Client: A methionine sits at the heart of this site on the DUF4240 domain-containing protein from Eisenbacteria bacterium. What should a minibinder put around it?

The target sequence is: MSPADEKFWDAVDRIRAAEPRYRRECYGFVMAALGWTVQALPAERLADPAHRHLTGGELLQGVVALARREFGLMAPTVFREWGLVQGSDLGAVVFQLVAAGQLSARPEDRPEDFEGGPGLLAALSEGLDLGVPRRPKPRPSGDPDPPGTEA

The starting binder, of 94 residues, is: ESEIERAFIRFYRAFERVFKSYPDMSDDDREVLREIDDALDRFHEKSNVKKMSREQYRRELRKLLRDVEELAEGLSPRHRARLIALLRALRRLV

Folding the sequences together gives this model.
């Protein structure tokens, strides 16, 4: 673990000691989503440091997209376990990290910037098939499982 | 019961999407994930063949999740953290 990682997790532990509302893992996930979303910005924005700062809406969209990628159909259930139910929860986590010196905020950034859309769980569900889960197909009984590593 | 079975199926589908399709995993990670997939598949096959009461299914599923968590210790920290998040989410439903 790098010294920067140690400082980050020490800060998260201090945040949670004061307010144990969100699970420890969600803080790391939000940082991962921020970095992942920045890397996906258009080249003209990446080239201009003044325009690389994400809006609250952009970060929320990035968080949802990464959660769908990382957790699939269980993304809403994982977020509920973490305590991330509404956009205001994401805003709270972000500004806790800002107050702890782990993120930068522009002067115009406000926690309320995360409140203006559907709930976070609803956004995670948008466009997903959330109907009754189907069982995986059984494998043919006479065929051993192919080694997935040799394809 | 169908609620608990639905929770397992959601977990198994999430496992398949998250772990079996990523091409950038190490060979060691892939071997651990294969062991986990085999355990999930054996449980699913057993539950389809043997009629279990709701309580029997829940008990067997909890045992499976402990075994999967133990196997997950062999994953790199990144992939272990992702699998642990899915396991905790499933446990909440069971």
């Amino acid at each position: 673990m790098s010294p920067a990682d140690e400082k980050f997790w020490d800060a998260v532990d201090r945040i949670r000691a004061a307010e144990p509302r969100y699970r420890r893992e969600c803080y790391g996930f939000v940082m991962a989503a921020l970095g992942w979303t920045v890397q996906a910005l258009p080249a003209e924005r990446l080239a201009d440091p003044a325009h690389r700062h994400l809006t609250g809406g952009e970060l929320l969209q990035g968080v949802v997209a990464l959660a769908r990628r990382e957790f699939g159909l269980m993304a809403p259930t994982v977020f509920r376990e973490w305590g991330l139910v509404q956009g205001s929860d994401l805003g709270a986590v972000v500004f806790q990290l800002v107050a702890a010196g782990q993120l930068s905020a522009r002067p115009e950034d406000r926690p309320e910037d995360f409140e203006g859309g559907p709930g976070l769980l609803a956004a995670l569900s948008e466009g997903l098939d959330l109907g009754v889960p189907r069982r995986p197909k059984p494998r043919p009984s006479g065929d051993p499982d192919p080694p997935g590593t040799e394809a | 019961e169908s609620e608990i079975e639905r929770a397992f199926i959601r977990f198994y589908r999430a496992f398949e999407r998250v772990f079996k399709s990523y091409p950038d995993m190490s060979d060691d990670d892939r071997e651990v994930l294969r062991e986990i997939d085999d355990a999930l598949d054996r449980f699913h096959e057993k539950s389809n063949v043997k009629k279990m009461s709701r309580e029997q299914y829940r008990r067997e599923l909890r045992k499976l999740l402990r075994d999967v968590e133990e196997l997950a210790e062999g994953l790199s920290p990144r992939h272990r953290a992702r699998l642990i998040a899915l396991l905790r989410a499933l446990r909440r439903l069971v």

Consultant: That is target M74, which binder helices 1 and 4 both touch. Every structure and binding outcome here is computed, not measured.

Client: What happens with A89G and L90V in helix 4?

Consultant: They are predicted to diminish binding, so the starting design remains the incumbent. A89 rests against target T77 and V78, while L90 grazes target M74. The mutant cannot be placed reliably. Glycine may cost both packing and helix stability, though the edits are not separated.

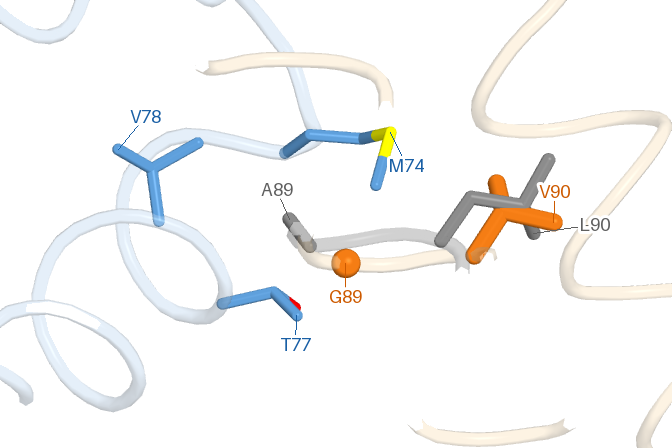
A89G and L90V on the earlier pose, with old side chains gray, new ones orange, and target M74, T77 and V78 blue. The close-ups each come from a single predicted structure, whose polar contacts are dashed; the text follows the consensus of the predictions, so the two can differ.

Client: And V18I in helix 1 with R30L in helix 2?

Consultant: A predicted gain, and both carry forward. Neither new side chain holds a steady target contact, so the effect looks indirect. The binder shifts: R10 reaches target L73 and R17 hydrogen-bonds to the target R69 backbone, while R13 loses its packing and R82 its salt bridge.

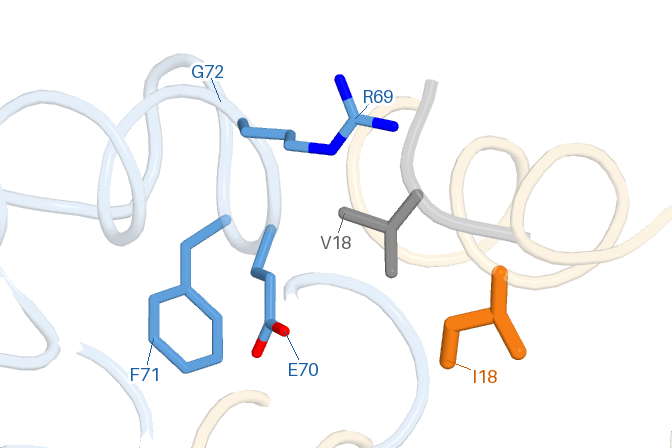
V18I with target R69, E70, F71 and G72.

Client: What about L86F and L93R in helix 4?

Consultant: They are expected to hurt badly, and the incumbent stays. L86 lies against target F71 and M74, and L93 against target T77; the mutant has no dependable placement. A bulky ring or a charge may fit this largely nonpolar patch poorly.

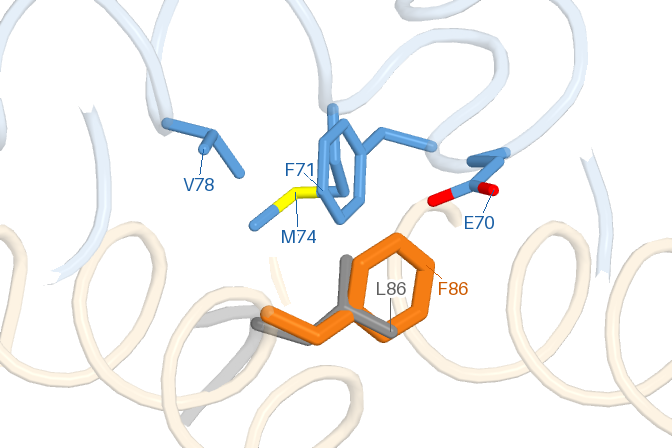
L86F on the earlier pose, with target F71, M74 and V78.

Client: How does R13D in helix 1 fare?

Consultant: It is predicted to boost binding and joins the incumbent. Neither residue steadily touches the target, but an acid may better suit its arginine-rich loop. As the binder moves, A14 takes up target F71, A85 leaves it, and R82 regains its salt bridge to target E70.

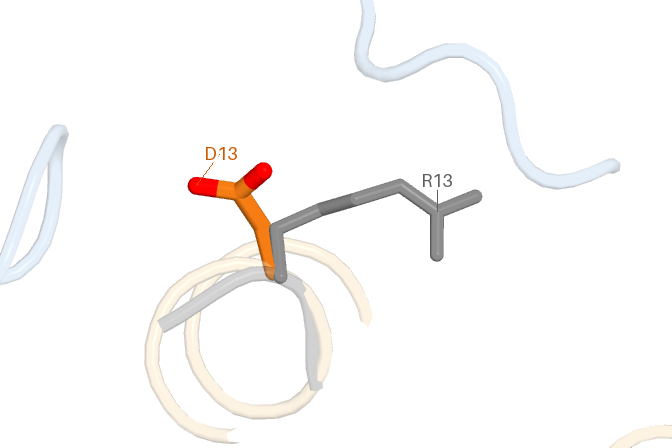
R13D, with the old binder laid onto the new pose.

Client: And I9L, in the same helix?

Consultant: It is predicted to be tolerated, with no real change, and is not kept. Despite a shift in pose, either hydrophobic side chain sits against target P133.

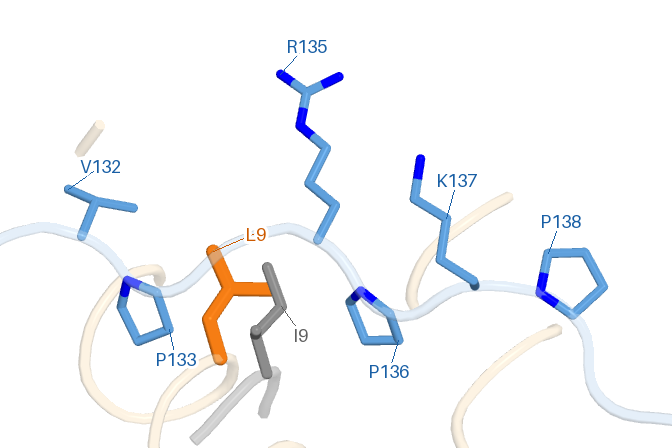
I9L with target P133, R135 and P136.

Client: What do R10G and R82A do?

Consultant: They bring a large predicted loss and are dropped. In helix 1, R10 covers target L73 and M74. In helix 4, R82 leans on target F71 and holds target E70 by a salt bridge and a backbone hydrogen bond. The small replacements only brush the target, so either could be responsible.

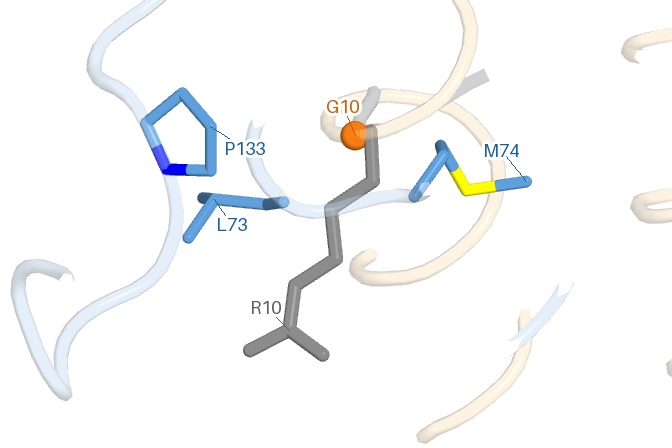
R10G with target L73, M74 and P133.

Client: How about E5N and R17P in helix 1?

Consultant: The pair is predicted to be very damaging, so the incumbent stands. Position 5 has no steady contact either way. Proline gives up R17's hydrogen bond to target R69 and its packing on target F71 and G72, and A14 loses its contacts as the binder moves. Proline may also distort the helix.

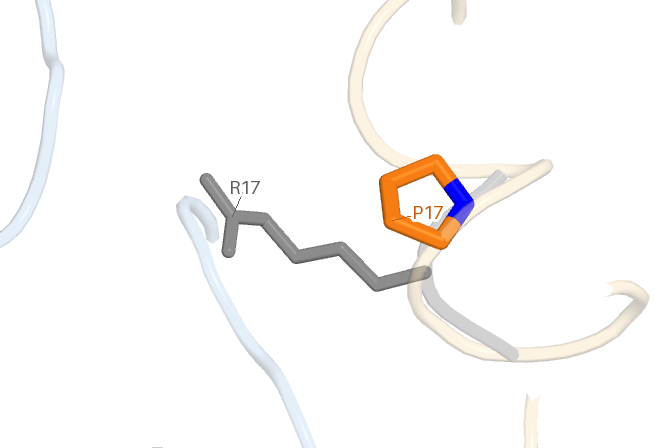
R17P, with the old binder laid onto the new pose.

Client: And E5Q?

Consultant: Predicted binding is essentially unchanged, and E5 stays. Neither side chain engages the target, so this charge seems unimportant.

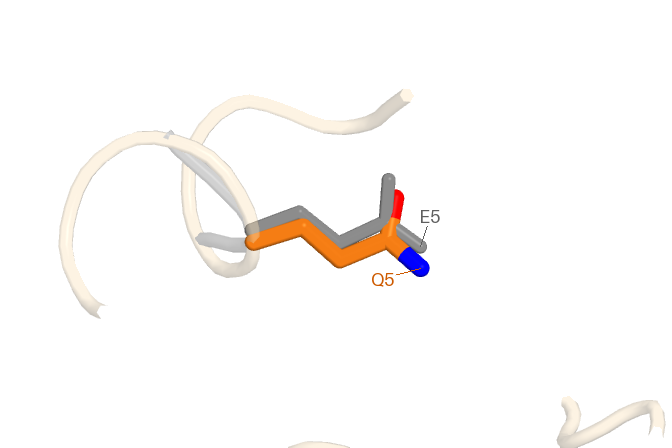
E5Q, with the old binder laid onto the new pose.

Client: What of R88L and R92N in helix 4?

Consultant: They are predicted to diminish binding sharply, and both arginines stay. R88 forms a salt bridge with target E25, and both touch target E81. Leucine loses the bridge, while N92 hydrogen-bonds to target E81. Positive charge near these acids may be worth its closeness to target R23 and R80.

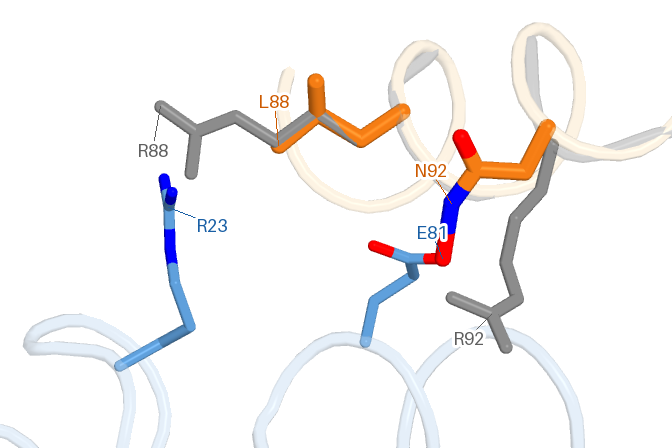
R88L and R92N with target R23 and E81.

Client: And R10F with Y12Q in helix 1?

Consultant: A large predicted loss, so neither is kept. F10 still meets target L73 and M74, but Q12 only skims target R135, where tyrosine packs. The pose shifts, and either the missing ring at 12 or the rigid one at 10 could be the cause.

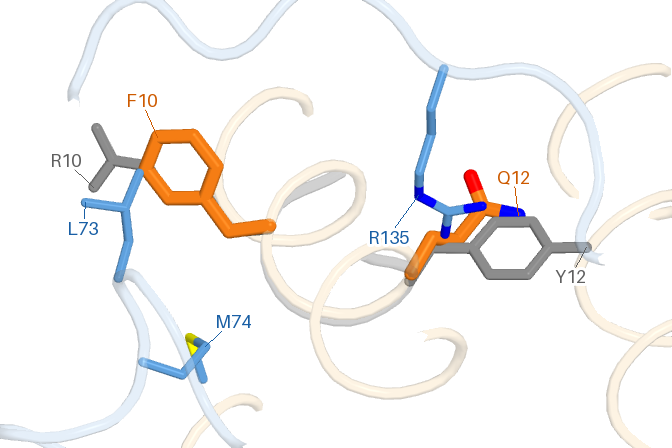
R10F and Y12Q with target L73, M74 and R135.

Client: What about A14E and R17Y, also in helix 1?

Consultant: This mutant is expected to hurt greatly and is set aside. A14 nestles against target F71 and M74, whereas glutamate meets target L73 instead. Y17 loses all of arginine's contacts. A charge probably suits alanine's nonpolar spot poorly, though both edits may contribute.

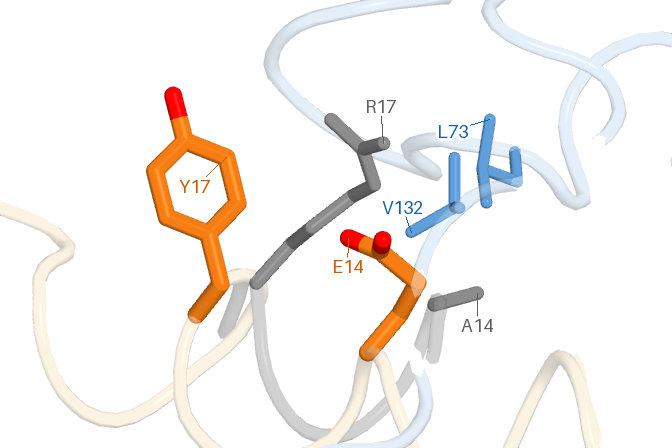
R17Y and A14E with target L73 and V132.

Client: And A14H with A81M in helix 4?

Consultant: Predicted binding falls steeply, leaving the incumbent in place. No trustworthy pose emerges. A81 only grazes target E25, so histidine crowding target F71 and M74 seems the likelier problem.

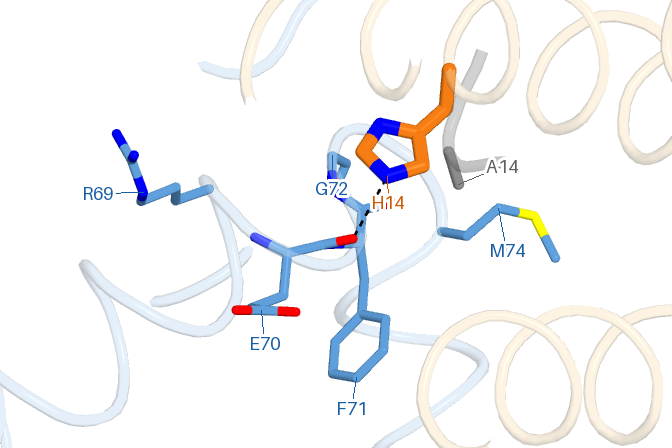
A14H with target F71, G72 and M74.

Client: How does F11V in helix 1 do?

Consultant: It is predicted to be severely damaging, and F11 stays. The mutant has no reliable pose, which F11's faint contact with target M74 does not explain. The ring may support the binder's own fold.

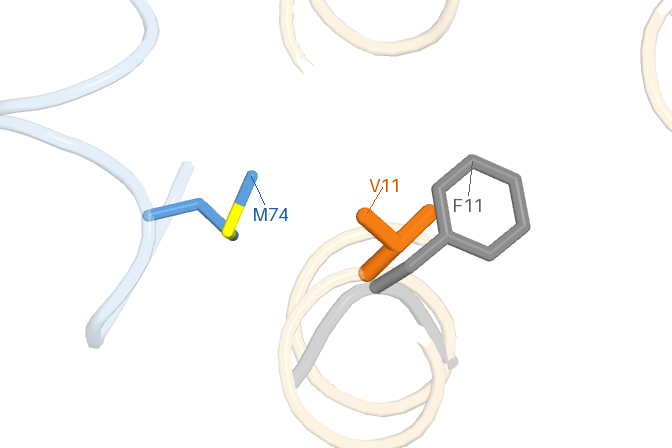
F11V with target M74.

Client: And E5N with A89L?

Consultant: A large predicted loss, and neither carries forward. The mutant's placement is uncertain. Since E5 has no steady contact and tolerates glutamine, I suspect leucine is too large for alanine's place against target T77 and V78.

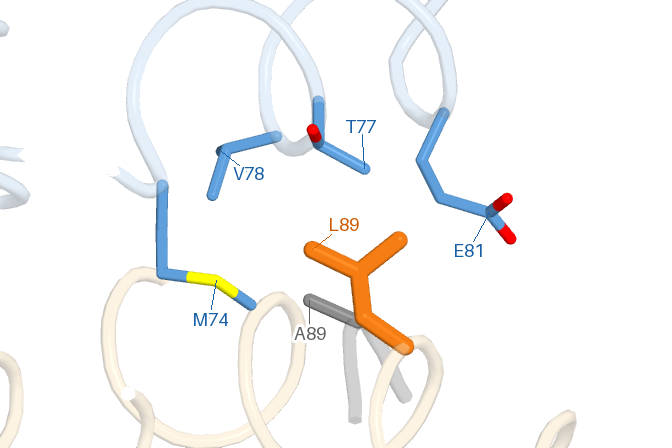
A89L with target M74, T77, V78 and E81.

Client: What about R10M with D41Y in helix 2?

Consultant: The pair is predicted to be advantageous, making this mutant the incumbent. M10 keeps target L73 and M74 and adds target P133. D41 only brushes target R135, but Y41 lies against target P138 and R139. In the shifted pose, D37 forms a salt bridge with target R139, and I9 and Y12 gain contacts on the same proline-rich loop. Broader loop coverage may explain the gain, but neither edit is isolated.

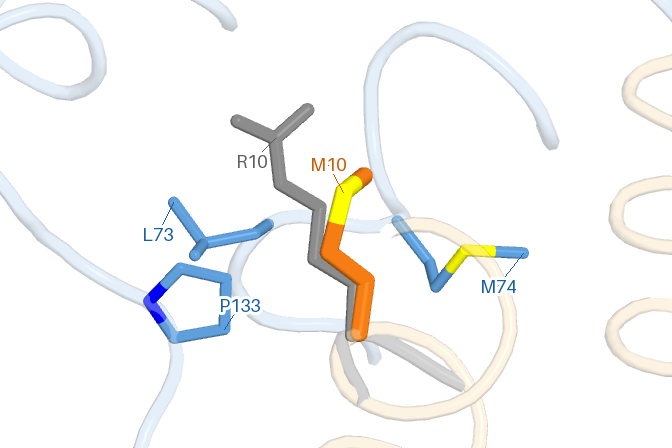
R10M with target L73, M74 and P133.

Client: And I9L with A14S?

Consultant: They are expected to hurt and are not kept. L9 retains target P133 and R135. S14 keeps alanine's packing and hydrogen-bonds to the target F71 backbone, but R17 loses its bond to target R69. I9L alone is neutral in an earlier incumbent, which points toward serine.

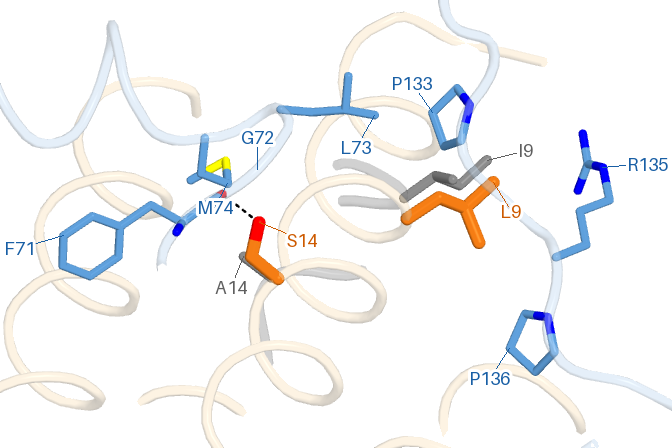
A14S and I9L with target F71, M74, P133 and R135.

Client: How do R17Q and D37N fare?

Consultant: They are predicted to diminish binding greatly, so the incumbent holds. Q17 loses the hold on target R69, E70 and G72, and N37 cannot form the salt bridge to target R139. Neutral amides seem to lack the reach or charge needed at one or both positions.

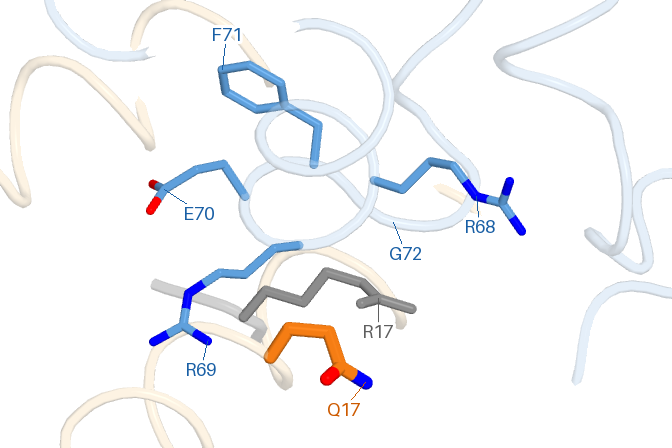
R17Q with target R69, E70, F71 and G72.

Client: And Y12F with A14S?

Consultant: A heavy predicted loss, and both are dropped. Either ring at 12 touches target P136. S14 hydrogen-bonds to the backbone of target F71, L73 and M74, but its packing on F71 goes, as does R17's bond to target R69. Added hydrogen bonds need not repay what they displace, although the missing tyrosine hydroxyl may also matter.

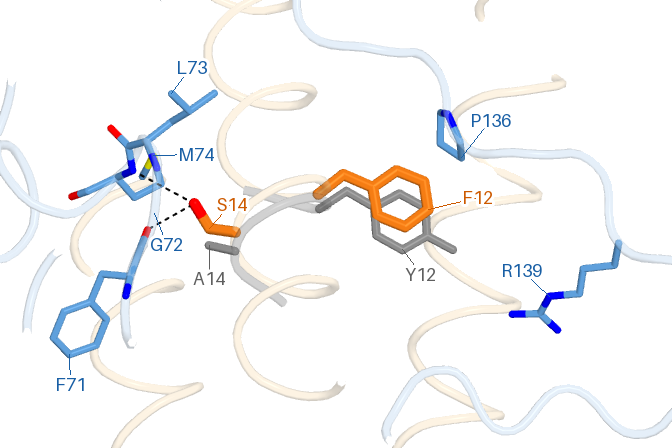
A14S and Y12F with target F71, L73, M74 and P136.

Client: Which design comes out best overall?

Consultant: The incumbent carrying R10M, R13D, V18I, R30L and D41Y. It is predicted to bind far better than the start, with a confidently modelled interface.

Its sequence is: ESEIERAFIMFYDAFERIFKSYPDMSDDDLEVLREIDDALYRFHEKSNVKKMSREQYRRELRKLLRDVEELAEGLSPRHRARLIALLRALRRLV

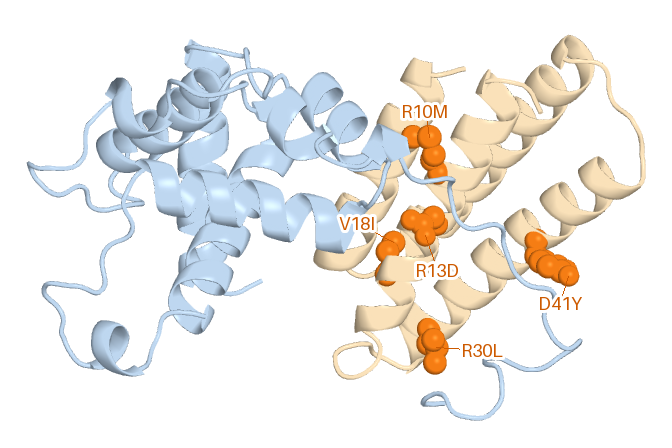
The final complex, with the target pale blue, the binder pale orange and the changed side chains as orange spheres.

Client: So what does this target want from a binder?

Consultant: The predictions favor a nonpolar center, with M10, A14, L86 and L93 around target M74, and A89 against target T77 and V78. Around it they favor arginines: R17 at the target R69 backbone, R82 at target E70 and R88 at target E25. Along the target's proline-rich loop, they favor an aliphatic residue at 9, tyrosines at 12 and 41, and acidic D37 facing target R139.

They disfavor polar or bulky residues at 14, glycine or leucine at 89, valine in place of F11, and the loss of those arginines. Most of these preferences come from paired edits, so each position's share remains an inference.